Reading a nanobody interface with a universal stress protein

The target, a nucleotide-binding universal stress UspA family protein from the Rhizobium/Agrobacterium group, or possibly one domain of it: MYKRIIAAVDIAKMDRAKRILCRADALADEDGEVIVMSVIEDVPGYLVADLAQDYVDRAIMTAEKKLEELCAKTGIRAVVEVRAGKCASAILTVAGERDADLIVLGSHVPDISNYFLGANADRIVRHARCSVLIDRH

The starting nanobody: QVQLVESGGGLVQAGGSLRLSCAASGSISNIFLMGWYRQAPGKQRELVAAIYRLGFTKYADSVKGRFTLSRDNAKNTVYLQMNSLKPEDTAVYYCNVVQNGQYWGQGTQVTVSS

Backbone model:
Amino acid sequence: MYKRIIAAVDIAKMDRAKRILCRADALADEDGEVIVMSVIEDVPGYLVADLAQDYVDRAIMTAEKKLEELCAKTGIRAVVEVRAGKCASAILTVAGERDADLIVLGSHVPDISNYFLGANADRIVRHARCSVLIDRH
Amino acid sequence: QVQLVESGGGLVQAGGSLRLSCAASGSISNIFLMGWYRQAPGKQRELVAAIYRLGFTKYADSVKGRFTLSRDNAKNTVYLQMNSLKPEDTAVYYCNVVQNGQYWGQGTQVTVSS
Repeated sequence: MYKRIIAAVDIAKMDRAKRILCRADALADEDGEVIVMSVIEDVPGYLVADLAQDYVDRAIMTAEKKLEELCAKTGIRAVVEVRAGKCASAILTVAGERDADLIVLGSHVPDISNYFLGANADRIVRHARCSVLIDRH
Repeated sequence: QVQLVESGGGLVQAGGSLRLSCAASGSISNIFLMGWYRQAPGKQRELVAAIYRLGFTKYADSVKGRFTLSRDNAKNTVYLQMNSLKPEDTAVYYCNVVQNGQYWGQGTQVTVSS
């Protein structure tokens, strides 16, 4: 079992997010910590600063609320972490900061028989210093 | 590689309404933002309204309560309903799409007579 698990989820797909969080909880040691996290996509650099900040502020608040509600509904005690930026980089950064021993990701692949990973999952698998589990549901 | 087709501009009396539409086509991937800017002669281009991928909207203070932005995701189209138009709303209105780059329409003239 694992001591510190990152459950990286997409708040646009809350049913899948629930499955990822539940998988992480089931793999945690009795005193293990689960960090449920989401990444707010990076804002294009040429976007007007007021629009960029407005988006980030509102998107972070929405993501935090959704993850907190998910933890409450499931009864899973997890730390909520929301970051803005590039998806794979943010997940790897949090895994390093939290000294995670497992990262649980959802599959981006539309066809389960397809052996290729999405770009974020591929980058995370290549650069993670811990185990990575791809939930293919 | 993204094409924007704007429509709905024209001449209208003060207090009137117009509905602008902008349809995006071509190499559409994952649109971050769609919206409208306007530019009056001798003035800087300014934001009118924008809608983000997540559905949030942002309006310029000068148009709040009078203009409404909506989106049809299936058609990659945004609509700007402009009510209670004033002569100071007279400008060329430009559609703006942001995804893996920034794209602009050719502009549509809105003229509000007193």

The site runs from a target loop carrying E41, P44 and Y46 into a helical stretch carrying L51, D54, Y55 and R58, mixing greasy surfaces with charges. Numbering is sequential along each chain and follows no antibody scheme. Every structure and binding verdict here is computed, and none is measured. Each mutant alters the running best, initially the starting nanobody, and is compared with it.

What happens with K58H in CDR2 and G101E in CDR3?

Prediction: Computed binding goes down. Binder K58 lies against target L51 and D54, while histidine keeps only L51. Binder G101 makes a backbone hydrogen bond to target Y46, which the glutamate here merely grazes. Binder Y52 also loses its hydrogen bond to target D54. The interface seems to loosen, but neither mutation can be blamed alone.

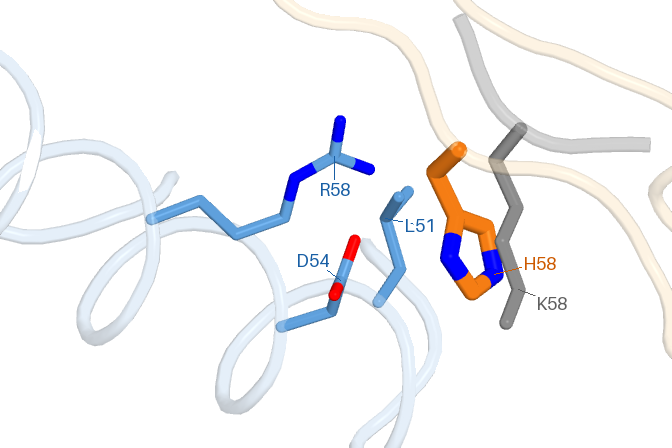
K58H beside target L51, D54 and R58, with the old side chain gray, the new one orange and target residues blue. In every panel, a dashed line is a polar contact in that particular model; the text counts only contacts that most of the models share.

How do the CDR2 neighbours Y52K and R53H fare?

Prediction: The mutant is far inferior by the score. Binder Y52 rests on target L51, D54 and Y55 and hydrogen-bonds to D54 and the L51 backbone, while binder R53 forms a salt bridge with target E41. Lysine lacks the ring and histidine is mostly uncharged, so both interactions probably suffer. The mutant cannot be placed reliably, leaving its own contacts unknown.

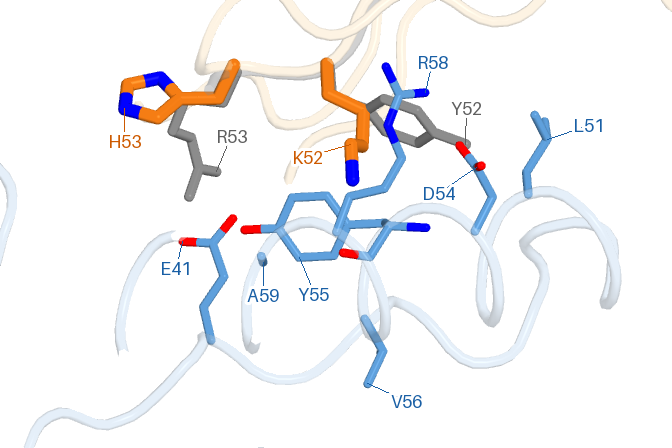
Y52K and R53H overlaid on the earlier pose, near target E41, L51, D54 and Y55.

What about Y52R with T57Y, also in CDR2?

Prediction: Predicted binding is much weaker, and no trustworthy complex emerges. Arginine could in principle pair with target D54, but it is shaped differently from tyrosine. Binder T57 has a backbone hydrogen bond to target R58, which a bulky ring might disturb.

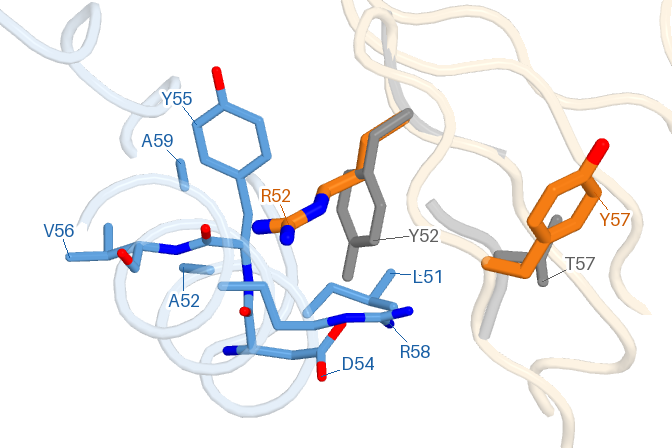
Y52R and T57Y laid onto the earlier pose, with target D54, Y55 and R58.

Suppose Y52K is paired with G101Y?

Prediction: This mutant underperforms badly in silico, with its position unresolved. Keeping binder R53 is not enough. The ring against the target helix is gone, and a large side chain replaces the flexible glycine beside target Y46; either could be costly.

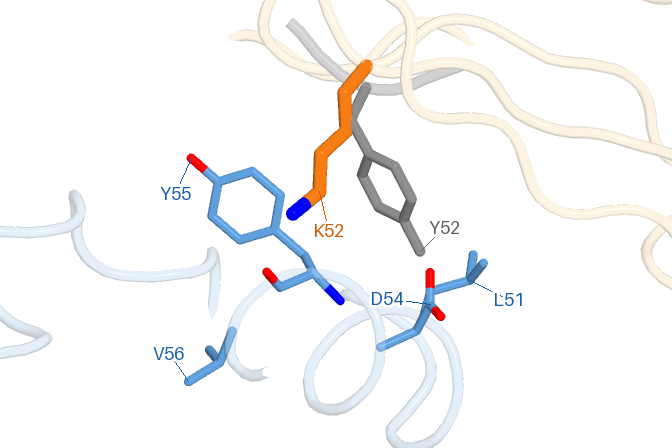
Y52K superimposed on the earlier pose, beside target L51, D54 and Y55.

Where do L33S in CDR1 and F56Y in CDR2 lead?

Prediction: Computed binding drops steeply, and the docking is uncertain. Binder L33 only brushes target L47 and L51, but serine may leave that greasy patch less sheltered. Binder F56 leans on target R58 and A59, where an added hydroxyl might fit poorly.

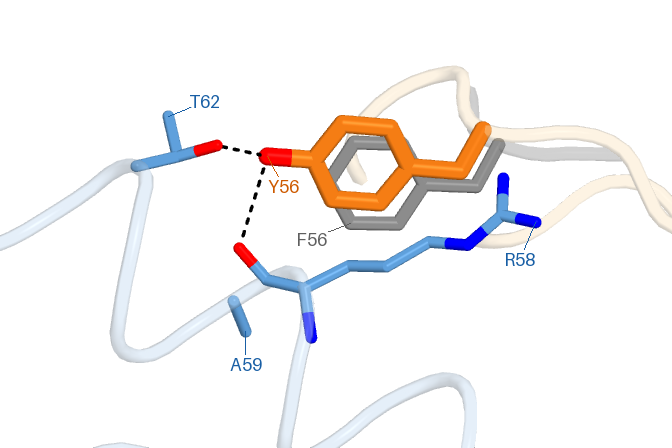
F56Y with target R58, A59 and T62.

What if Y52V accompanies G101E?

Prediction: It is a poorer predicted binder. Valine is hydrophobic, but it is short and has no hydroxyl to offer target D54. The loss is milder than with lysine or arginine here, though different partner mutations and an unreliable structure leave the reason open.

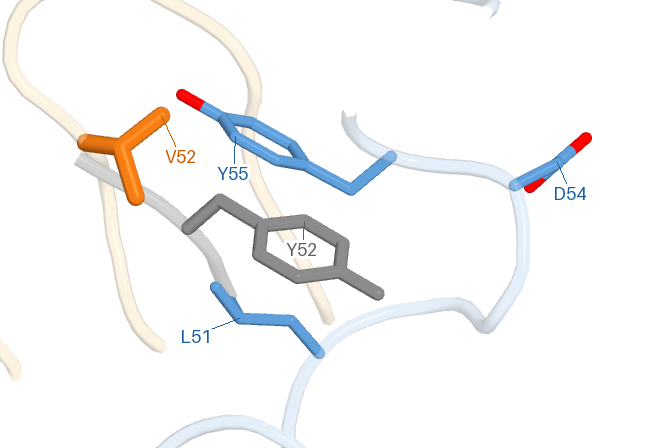
Y52V with target L51, D54 and Y55.

How does Y52E do alongside F56Y?

Prediction: Predicted binding is far weaker, with no dependable arrangement. Glutamate removes the aromatic surface facing target Y55 and could repel target D54. The share owed to the new tyrosine cannot be separated.

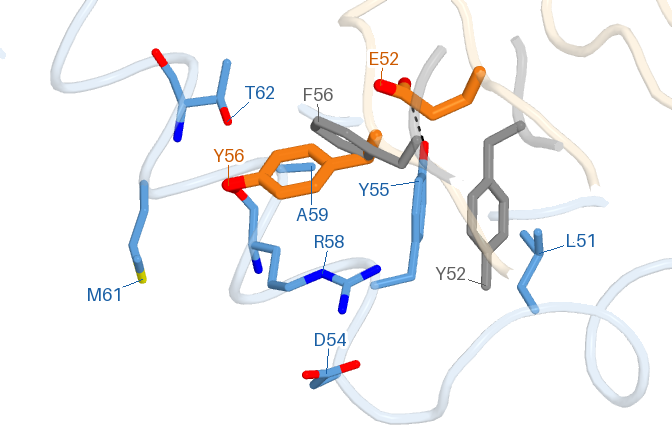
F56Y and Y52E among target L51, D54, Y55, R58 and A59.

What follows from A50K in CDR2 and G101S?

Prediction: By the score, the result is greatly inferior. Binder A50 sits just within reach of target L51, so a long, charged lysine plausibly crowds a hydrophobic spot. Serine might also alter the backbone beside target Y46, but the modelled complex is too uncertain to tell.

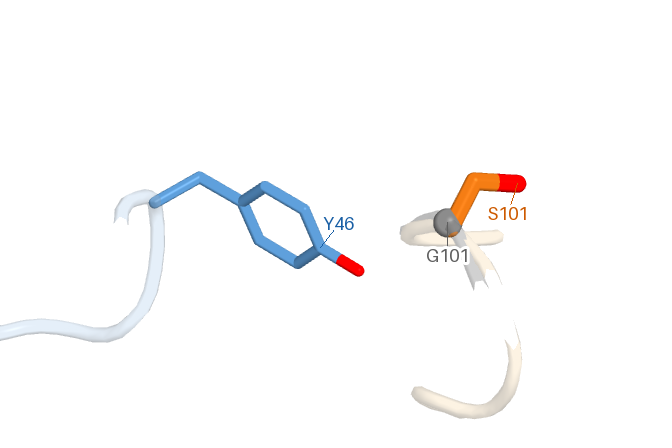
G101S placed on the earlier pose, next to target Y46.

And V98L with G101F, both in CDR3?

Prediction: Computed binding goes down sharply. Binder V98 nestles against target P44 and Y46, and binder G101 meets the same tyrosine. Enlarging both may overfill the space along this loop, although there is no credible pose to confirm it.

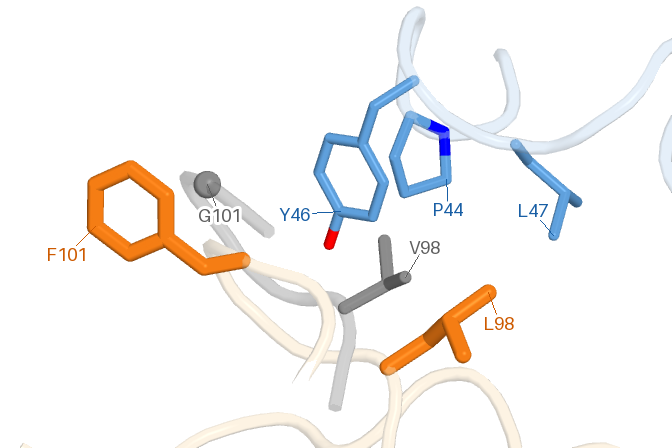
V98L and G101F beside target P44, Y46 and L47.

What do L33F and F56H do together?

Prediction: They make a much poorer predicted binder, whose placement is unclear. Phenylalanine may be too bulky near target L47 and L51. Histidine offers target R58 and A59 a smaller, more polar ring than before.

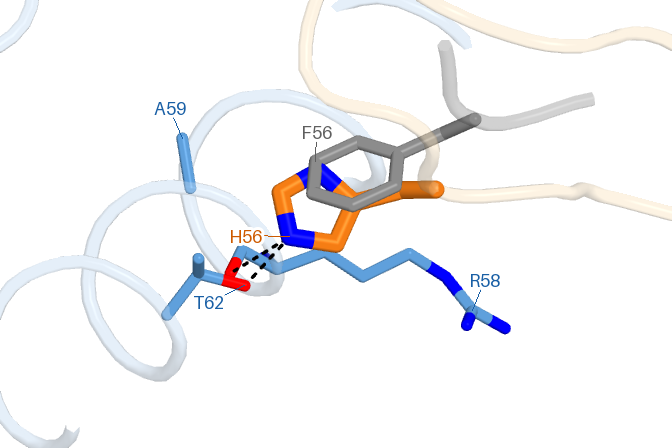
F56H near target R58, A59 and T62.

How about F32V in CDR1 with G101V?

Prediction: The pair underperforms severely in silico and yields no convincing complex. Binder F32 spans target V43, P44, L47 and Y55, bridging loop and helix. Valine probably cannot cover that distance, while at binder position 101 its branching would restrict the backbone.

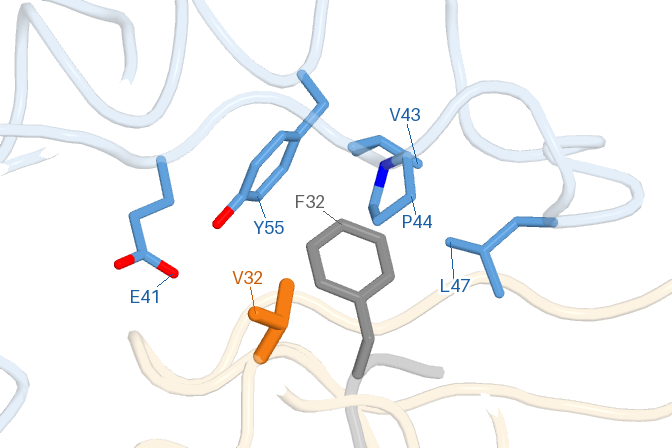
F32V among target V43, P44, L47 and Y55.

What comes of F32G with F56M?

Prediction: Binding is predicted to be much weaker. Glycine removes the whole side chain that bridges the target loop and helix, while methionine replaces the ring beside target R58 and A59. Without a reliable structure, this mutant alone cannot divide the loss between them.

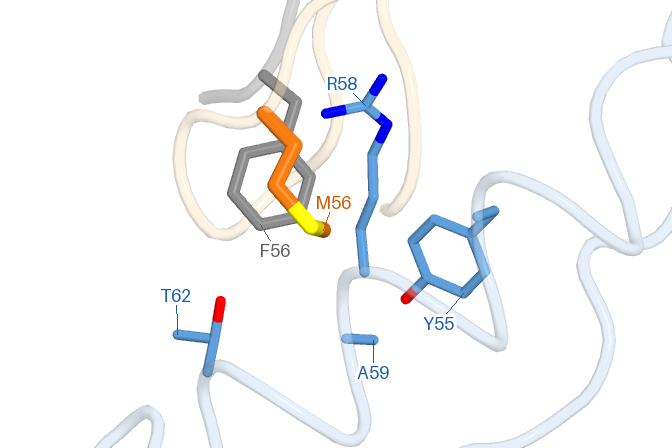
F56M beside target Y55, R58, A59 and T62.

Where does Y52N with F56H land?

Prediction: Far below the running best by the score, and with no settled binding mode. Asparagine can hydrogen-bond but lacks tyrosine's reach and broad face. Together with histidine, it probably leaves too little hydrophobic surface against the target helix.

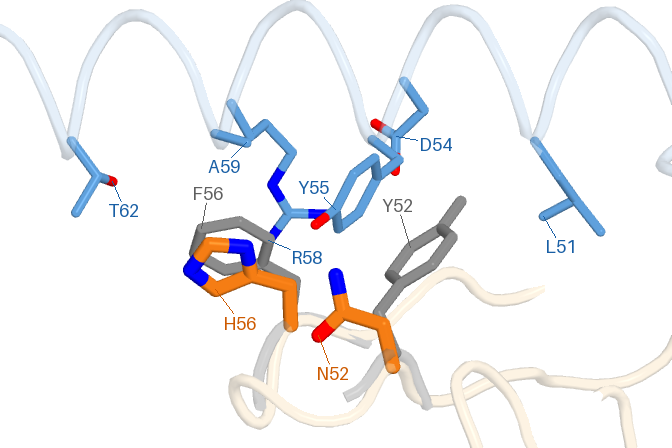
Y52N and F56H overlaid on the earlier pose, with target L51, D54, Y55 and R58.

What is the effect of T57D with K58H?

Prediction: Computed binding falls. The original binder residues contact target R58, L51 and D54, but their replacements cannot be located with confidence. Aspartate might be attracted by that arginine or repelled by D54, so the contacts do not settle the cause.

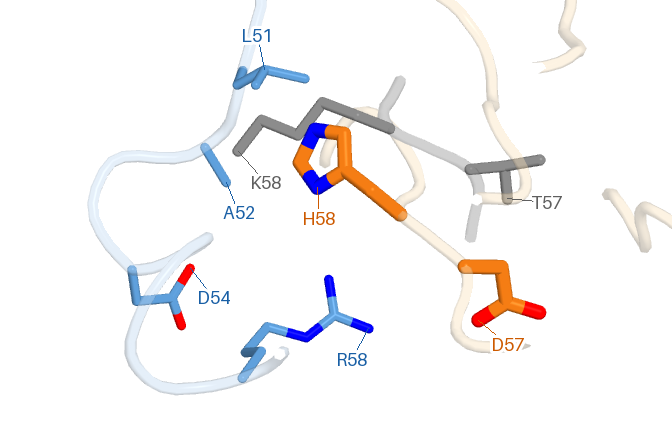
K58H and T57D near target L51, D54 and R58.

What if F56M is combined with G101E?

Prediction: Predicted binding is stronger, and this becomes the running best, with both mutations carried forward. Binder M56 keeps the contacts with target R58 and A59 and adds Y55 and T62, perhaps because a flexible chain follows the helix better than a rigid ring. Binder E101 here retains the backbone hydrogen bond to target Y46. Elsewhere, binder L33 and A50 settle against target L47 and L51 respectively, and binder R53 gains a salt bridge with target D10.

Neither mutation earns sole credit. Still, methionine is evidently acceptable here, which points to F32G as the likelier problem in its earlier pairing.

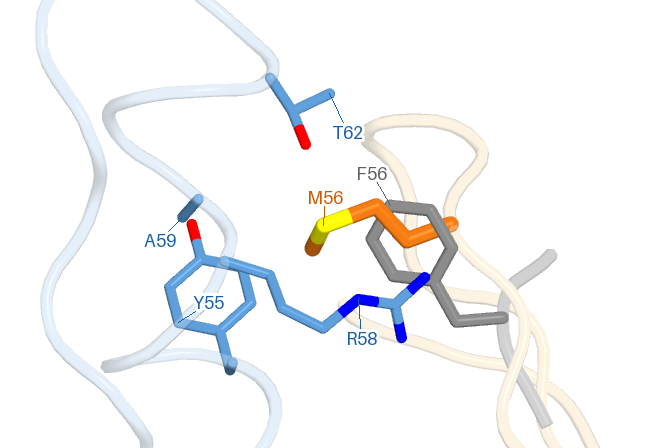
F56M with target Y55, R58, A59 and T62.

On this background, how does K58H fare with N100E in CDR3?

Prediction: The mutant outperforms the running best in silico and replaces it, so both mutations stay. Binder H58 preserves lysine's contacts with target L51 and D54 and adds a hydrogen bond to D54. Binder position 100 only skims target Y46 before and after, so its contacts explain little. K58H also appeared in two inferior mutants, suggesting that its value depends on the surrounding sequence.

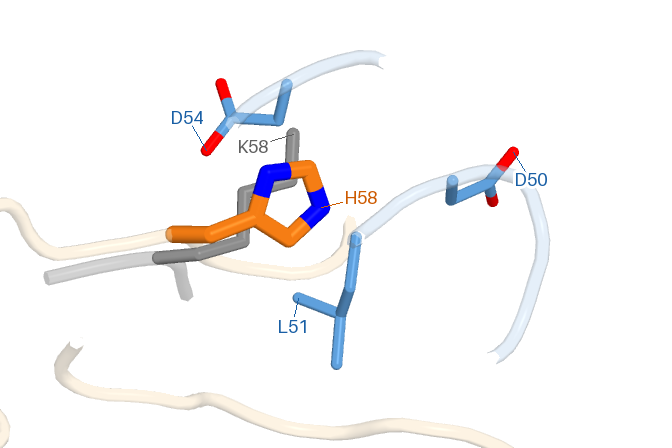
K58H beside target D50, L51 and D54.

The overall best carries F56M, K58H, N100E and G101E. It is far superior to the start by the score, and its interface is predicted with moderate confidence. Its sequence is: QVQLVESGGGLVQAGGSLRLSCAASGSISNIFLMGWYRQAPGKQRELVAAIYRLGMTHYADSVKGRFTLSRDNAKNTVYLQMNSLKPEDTAVYYCNVVQEEQYWGQGTQVTVSS

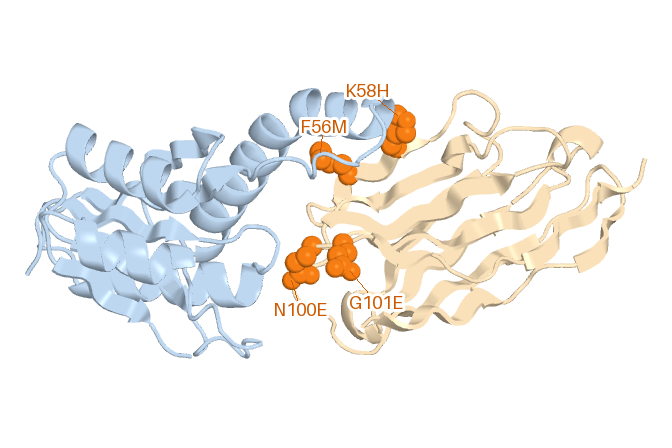
The whole final complex, with the target pale blue, the binder pale orange and side chains that differ from the start as orange spheres.

What, then, does this target want from a binder? Along its helix, the predictions favor binder Y52, with a ring against target Y55 and a hydrogen bond to target D54. They also favor, in combination with the CDR3 glutamates, a flexible hydrophobic methionine at binder position 56 and a hydrogen-bonding histidine at 58. Toward the target loop, the favored designs keep aromatic F32, compact V98 and backbone hydrogen bonds from CDR3 to target Y46. Binder L33 and A50 cover the target's leucines, and positive R53 finds an acidic partner.

The predictions disfavor every mutant that replaces binder Y52, F32 or L33, as well as those with lysine at 50, a substitute for T57, a polar ring at 56 or added hydrophobic bulk in CDR3. Because all the mutations come in pairs, these cautions apply most firmly to the combinations tried.